# Tuning a nanobody against ribosome-binding factor A

The starting design is a nanobody that rests its three CDR loops and part of its framework against bacterial ribosome-binding factor A. All structures and binding outcomes here are computed rather than measured.

Starting binder: QVQLVESGGGLVQAGDSLRLACAASGITGISIETGWFRQAPGKEREYIARILVGNGKAYYADSVKGRYTISRDNAKNTAYLQMNSLKPEDTANYYCAALILVLEGGRYRYHTYWGQGTQVTVSS

Target: MSIKTKRIASLLMEEISDILQNEVNDSDIRFVTITDCKVDADLTLAQVYCTVLDESKKDKCLHDLNEAKGFIKTELAKRKLEIRRIPDLRFIYDESIEYASRIEKIISEINE

Co-folded model of the target and the binder:
């Protein structure tokens, strides 16, 4: 991802996390942890990686997140983010980390 | 092997405070977050609070917001739950859980580890 796309992905992670905590009525997805976001260059799709502490709720949580993606997109639009358009959202359960750069990013965020 | 041990539960009266601790040991990965759950008899387990290790940001269920505070001592790998203005409906078994990235077979995977629970009983 480019520097601009990385900045947009980070912005989306922050805003989606806030929306899930404060604006969503579904208690099953309120405590989802957003772990990563990948956005294409033309801002048509954002792949939003997530996990939950209670793994027994994994399938329910993922289903509810993707059912709520239209609502979440609408809430993002209300925040008047400085991006060209709000991408479509796809929530993906984060099973593992395959790239050393993601590990370095996670370590740096812990040490901030 | 990762172990979580809760402490600080007990019998108290309505209006009292308690402080729970969740001490983690044997961590062989990267700690991501710690959370507290509770379960009363005959009820589903309720997610009540979490704290992110990286930035210390805390989140609460509406049922406990304003009365409970989660915090973390990163040097001790210990999370705390300060519970104020306790009510009889707060009576439950309280569990901590930790989300940890663990190296398995050359890849990092997210794993949740659970404590055994500590009982909090609030008498009226």
């Amino acid at each position: 991802m480019s520097i601009k796309t990385k900045r947009i992905a980070s912005l989306l992670m922050e805003e989606i996390s806030d929306i899930l905590q404060n604006e969503v009525n579904d208690s099953d997805i309120r405590f989802v942890t957003i772990t990563d976001c990948k956005v294409d260059a033309d801002l048509t799709l954002a792949q939003v990686y997530c996990t939950v502490l209670d793994e027994s709720k994994k399938d329910k949580c993922l289903h509810d997140l993707n059912e709520a993606k239209g609502f979440i997109k609408t809430e993002l639009a209300k925040r008047k983010l400085e991006i060209r358009r709000i991408p479509d959202l796809r929530f993906i359960y984060d099973e593992s980390i395959e790239y050393a750069s993601r590990i370095e990013k996670i370590i740096s965020e812990i040490n901030e | 092997q990762v172990q979580l041990v809760e402490s600080g539960g007990g019998l108290v009266q309505a209006g009292d405070s308690l402080r729970l601790a969740c001490a983690a040991s044997g961590i062989t990965g990267i700690s991501i977050e710690t959370g507290w759950f509770r379960q009363a008899p005959g009820k589903e387990r309720e997610y009540i609070a979490r704290i992110l290790v990286g930035n210390g940001k805390a989140y609460y269920a509406d049922s406990v917001k304003g009365r409970y505070t989660i915090s973390r001592d990163n040097a001790k790998n210990t999370a705390y739950l300060q519970m104020n203005s306790l009510k009889p409906e707060d009576t439950a078994n309280y569990y901590c859980a930790a989300l940890i990235l663990v190296l398995e077979g050359g890849r990092y995977r997210y794993h949740t580890y659970w404590g055994q629970g500590t009982q909090v009983t609030v008498s009226s």

Numbering is sequential along each chain, not by an antibody scheme. Binder E33, F37, A97 and T112 gather around target L53, while binder Y47 and R50 lie against target F31. Framework residues R45 and D62 form salt bridges with target D54 and R30, respectively. Each mutant is built on the best design so far, called the reference.

## 1. I30Q and Y110S

Binder I30 touches target I107, while binder Y110 lies against target T35, D94 and I97, hydrogen-bonding to D94. With I30Q and Y110S, would the complex be more or less stable?

Less stable, by prediction, so the reference stays. No reliable pose emerges. Losing hydrophobic surface may hurt, but either mutation could be responsible.

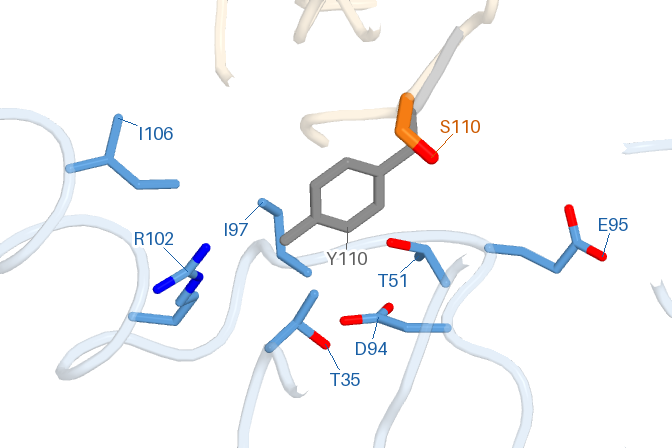
Y110S, with the old side chain gray, the new one orange, and target residues including T35, D94 and I97 blue. Only one of the repeated predictions is pictured each time, with dashes for its possible hydrogen bonds; a bond that most other predictions lack is treated as absent in the text.

## 2. V53R

Binder V53, in CDR2, has no lasting contact with the target. Does V53R leave binding intact?

Yes, predicted binding is essentially untouched, and the reference stays. The arginine reaches target I110, and binder Y110 gains a hydrogen bond to target R102, but these additions bring no clear benefit.

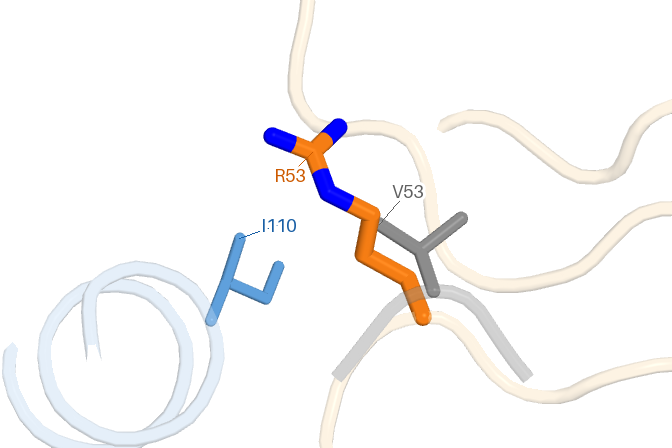
V53R beside target I110.

## 3. Y108F and Y110H

In CDR3, binder Y108 touches target I103 and shares a backbone hydrogen bond with target I97. Binder Y110 meets target T35, D94 and I97. How do Y108F and Y110H alter recognition?

Predicted recognition worsens, and both are dropped. The pose is uncertain. Since phenylalanine can keep a backbone bond, Y110H is the likelier culprit, though it is not isolated.

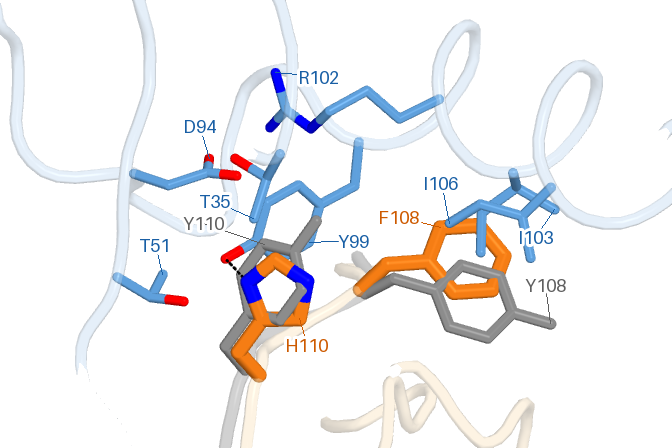
Y108F and Y110H near target T35, D94 and I103.

## 4. G54I and T112K

Binder G54 grazes target I110. Binder T112, in CDR3, touches target L53 and E55, with hydrogen bonds involving backbone atoms. What is the predicted effect of G54I and T112K on binding?

Positive, and both enter the reference. Binder I54 finds no steady partner. K112 keeps touching target L53, forms a salt bridge with E55, and hydrogen-bonds to T51, Y93 and the V52 backbone. Lysine's reach and charge plausibly outweigh the CDR3 contacts lost at target D94 and I97, though this mutant cannot separate the two mutations.

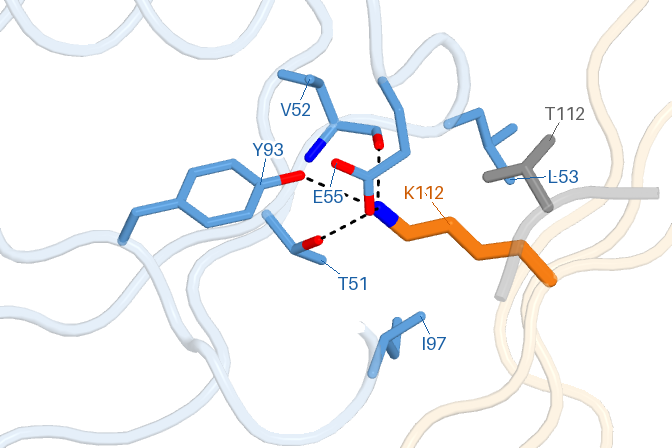
T112K among target T51, V52, L53, E55 and Y93.

## 5. E33V

Binder E33, in CDR1, hydrogen-bonds to target T33 and leans on target L53. Is E33V worth synthesizing for tighter binding?

No, it is predicted to bind far worse and is discarded. Valine touches target T33, but its side chain cannot hydrogen-bond, and binder Y59 loses a bond to target Q21. Glutamate's polar tip or greater length may be needed here.

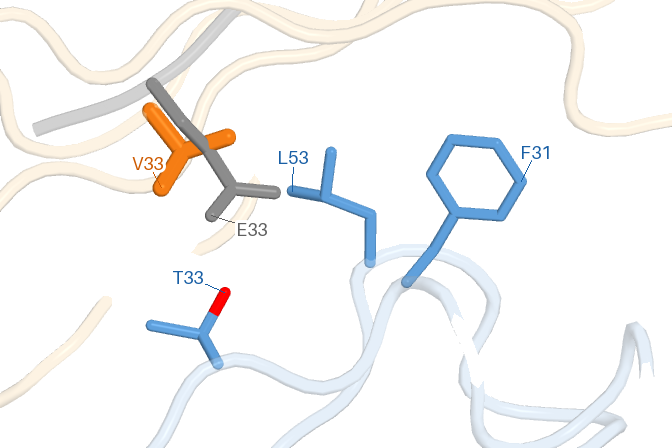
E33V beside target F31, T33 and L53.

## 6. G35E

Binder G35, in CDR1, only brushes target L53. Would G35E make the complex more or less stable?

Far less stable, by prediction, so glycine stays. No dependable pose is found. A charged side chain probably crowds the space that receives the target's hydrophobic L53.

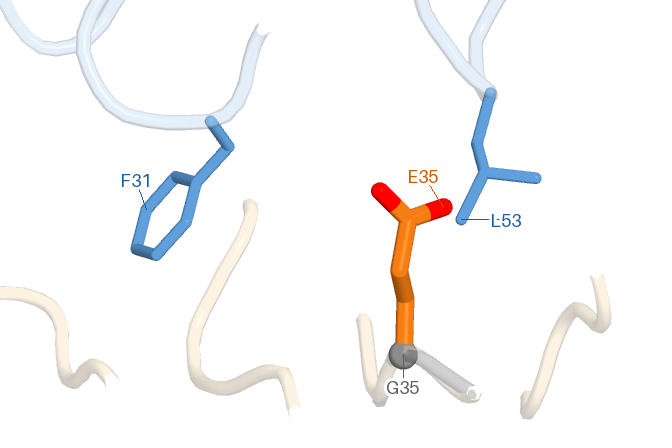
G35E laid onto the reference pose, near target F31 and L53.

## 7. I30L and Y59R

Binder I30 has no steady target contact in the current reference. Binder Y59, in CDR2, touches and hydrogen-bonds to target Q21. How do I30L and Y59R alter recognition?

Predicted recognition improves, and both are carried forward. Binder L30 remains unengaged. R59 lies against target Q21, R30 and F31 and hydrogen-bonds to the backbone of target L20, Q21 and V24. Arginine suits the exposed carbonyls at a helix end, which may offset the like charge of target R30 nearby. Y59R is thus the likelier contributor, though untested alone.

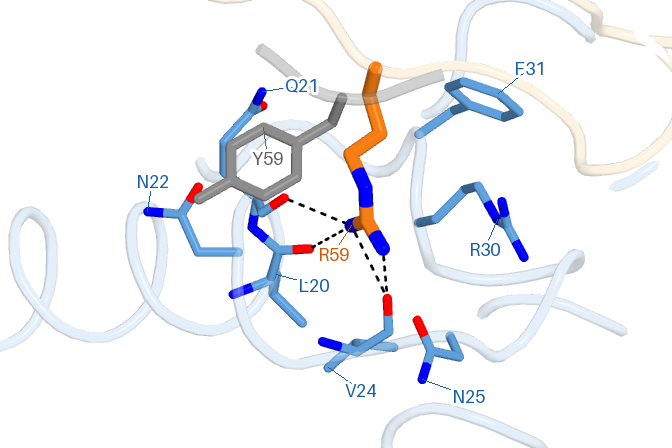
Y59R among target L20, Q21, V24, R30 and F31.

## 8. E33V and R59Y

Binder E33 meets target T33 and L53, while binder R59 holds the target backbone around Q21. How are E33V and R59Y expected to affect binding?

Negatively, and strongly so; neither is kept. Valine only skims its neighbours, and tyrosine bonds to target Q21 without arginine's backbone network. E33V was already very damaging alone, so the cost of R59Y is unclear.

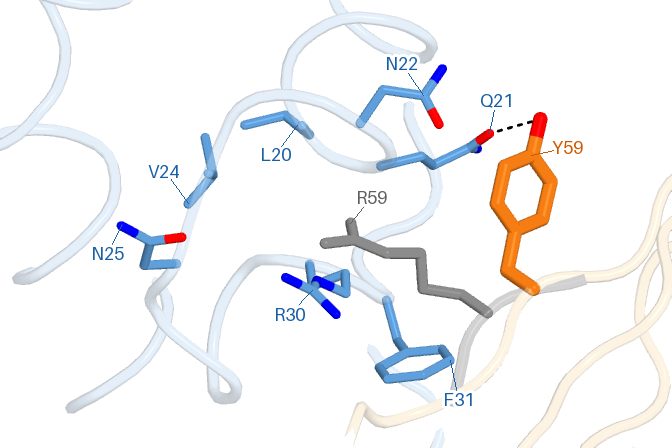
R59Y near target L20, Q21, V24 and R30.

## 9. K112T

Binder K112 engages target T51, V52, L53, E55 and Y93. Is K112T worth making if the goal is tighter binding?

No, predicted binding is far worse, so lysine stays. Threonine touches target L53 and E55 and bonds to the L53 backbone, but the salt bridge and lysine's hydrogen bonds vanish. The pose shifts, and binder R59 loses part of its network. This lone reversal supports crediting lysine for the gain in mutant 4.

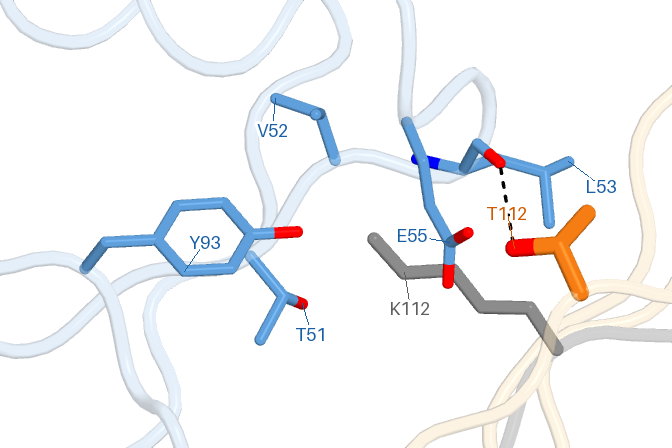
K112T beside target T51, L53, E55 and Y93.

## 10. E33S and Y110N

Binder E33 contacts target T33 and L53, and binder Y110 now rests on target T35. Do E33S and Y110N leave binding intact?

No, they severely impair predicted binding, and the reference stands. There is no trustworthy pose to inspect. Both replacements are polar but shorter, so either may fail to reach its partners.

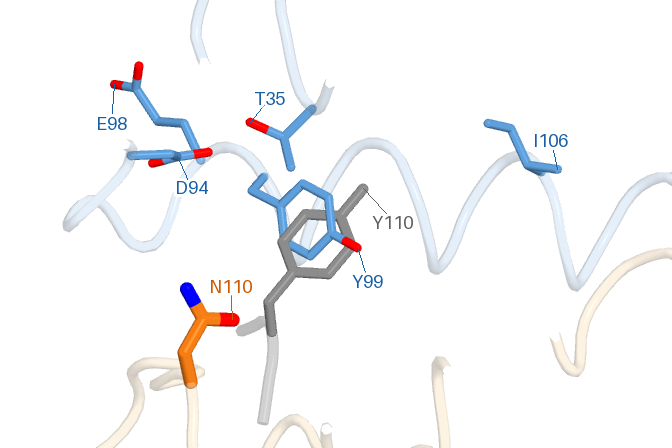
Y110N near target T35, D94 and Y99.

## 11. E33H

Binder E33 hydrogen-bonds to target T33 and sits against target L53. How does E33H alter recognition?

Predicted recognition worsens sharply, so glutamate stays. Histidine preserves both interactions, although binder L99 loses touch with target T51. The contacts hardly explain so large a drop; glutamate's negative charge or particular shape may matter beyond the hydrogen bond.

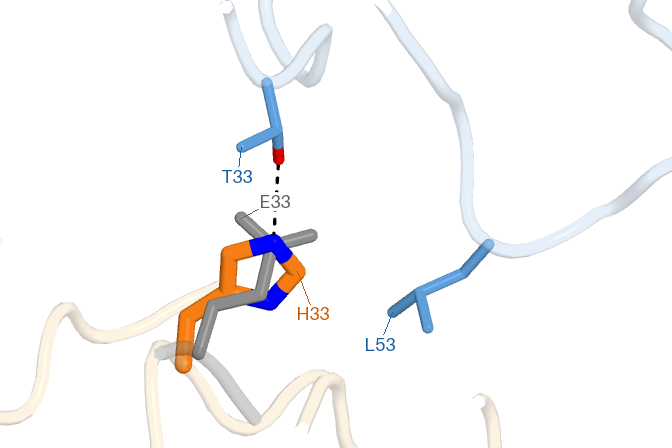
E33H beside target T33 and L53.

## 12. L30V

Binder L30, in CDR1, makes no persistent target contact. What is the predicted effect of L30V on binding?

Neutral, and leucine remains. Valine is equally unengaged, though binder W114 regains contact with target D54. This tolerance fits the idea that Y59R drove the gain in mutant 7.

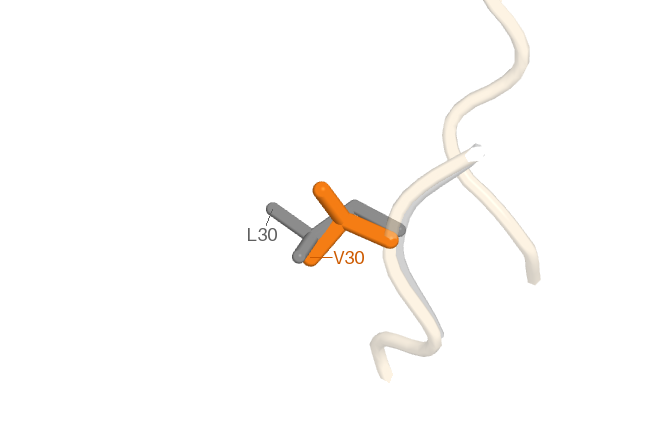
L30V, with the old binder laid onto the new pose and no target residue close enough to draw.

## 13. L101R

Binder L101, in CDR3, initially touches target I97 but has no steady partner in the current reference. With L101R, would the complex be more or less stable?

More stable, by prediction, and this mutant becomes the reference. R101 has no steady partner either. Elsewhere, binder Y47 and R50 gain contacts with target V52, and binder R59 bonds to target N25, while binder E44 loses a salt bridge to target K57. The benefit appears indirect, and its cause is unclear.

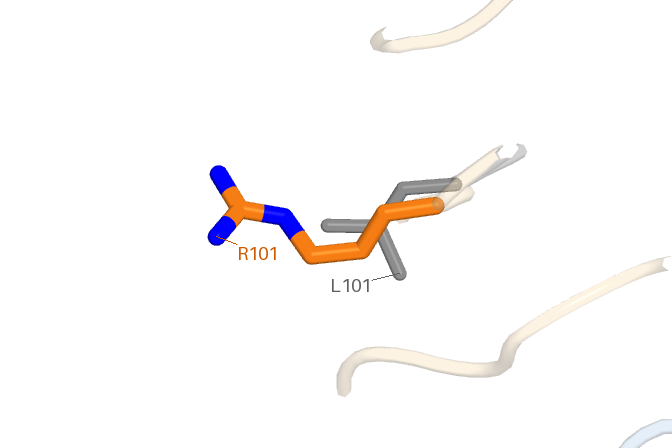
L101R, with the old binder laid onto the new pose and no target residue near enough to show.

## 14. E33M and Y110F

Binder E33 touches target T33 and L53, bonding to the former. Binder Y110 rests on target T35 and now bonds to its backbone. Do E33M and Y110F leave binding intact?

No, predicted binding suffers greatly, and neither is adopted. Both replacements keep their packing, and phenylalanine adds target I97, but both lose their hydrogen bonds. Binder R50 and R59 lose bonds too. Similar bulk apparently cannot replace polar groups, at one or both positions.

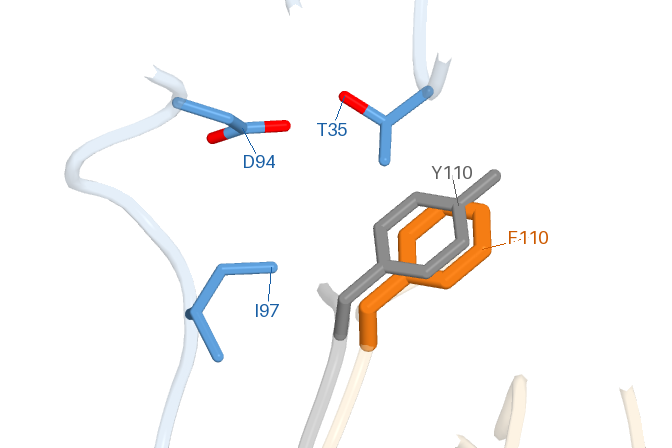
Y110F beside target T35, D94 and I97.

## 15. A97L and L99F

In CDR3, binder A97 touches target L53, and binder L99 lies against target T33 and T51. How do A97L and L99F alter recognition?

Predicted recognition becomes much worse, so the reference holds. No convincing pose emerges. Both mutations add bulk where the surfaces already meet, and either could force them apart.

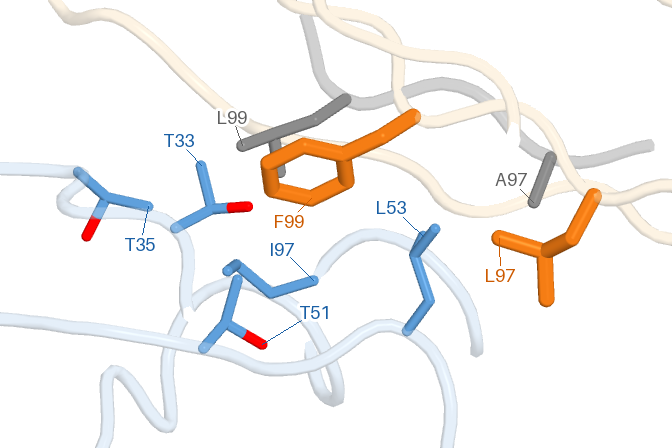
A97L and L99F near target T33, T51 and L53.

## 16. L99P and K112Y

Binder L99 contacts target T33 and T51, while binder K112 engages target T51, V52, L53, E55 and Y93. Is the mutant with L99P and K112Y worth synthesizing for tighter binding?

No, it is expected to bind far worse and is set aside. Its pose is unresolved. Proline may distort CDR3, and tyrosine cannot supply lysine's salt bridge, but their effects cannot be separated.

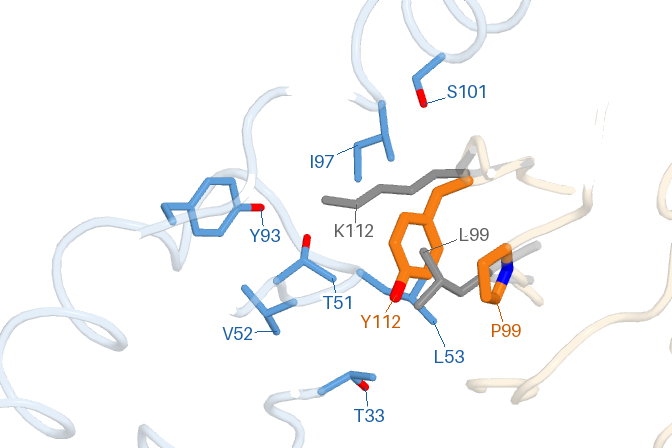
L99P and K112Y laid onto the reference pose, near target T33, T51, L53 and Y93.

## What the target wants

The best design is mutant 13, which carries I30L, G54I, Y59R, L101R and T112K. It has a confidently modelled interface and is predicted to bind far better than the start.

Final binder: QVQLVESGGGLVQAGDSLRLACAASGITGLSIETGWFRQAPGKEREYIARILVINGKARYADSVKGRYTISRDNAKNTAYLQMNSLKPEDTANYYCAALIRVLEGGRYRYHKYWGQGTQVTVSS

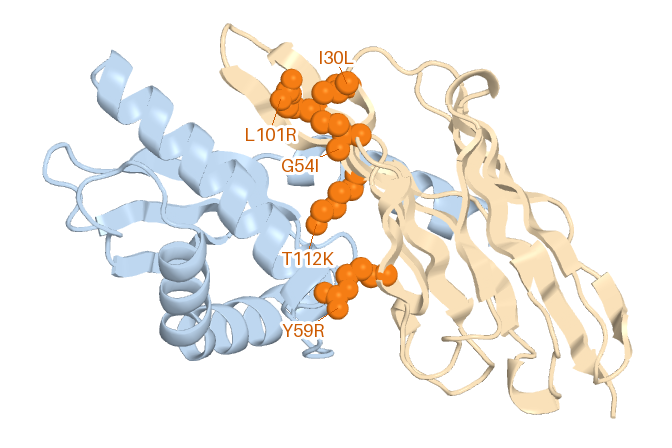
The final complex, with the target pale blue, the binder pale orange, and side chains that differ from the start as orange spheres.

The predictions favor a snug seat for target L53, formed by binder F37, Y47 and A97, with specific polar contacts around it. On the binder, they favor glutamate at 33 facing target T33, and lysine at 112 reaching target T51, Y93 and E55. Arginine at 59 probably helps by bonding to the target backbone near Q21, and arginine at 101 is favored without a clear contact. The framework salt bridges from R45 and D62 persist, while binder positions 30 and 53 tolerate some change.

The predictions disfavor replacing binder E33 or K112 and putting glutamate at 35. On the weaker evidence of paired mutations, they also favor keeping tyrosine at 110 and avoiding extra bulk at 97 and 99.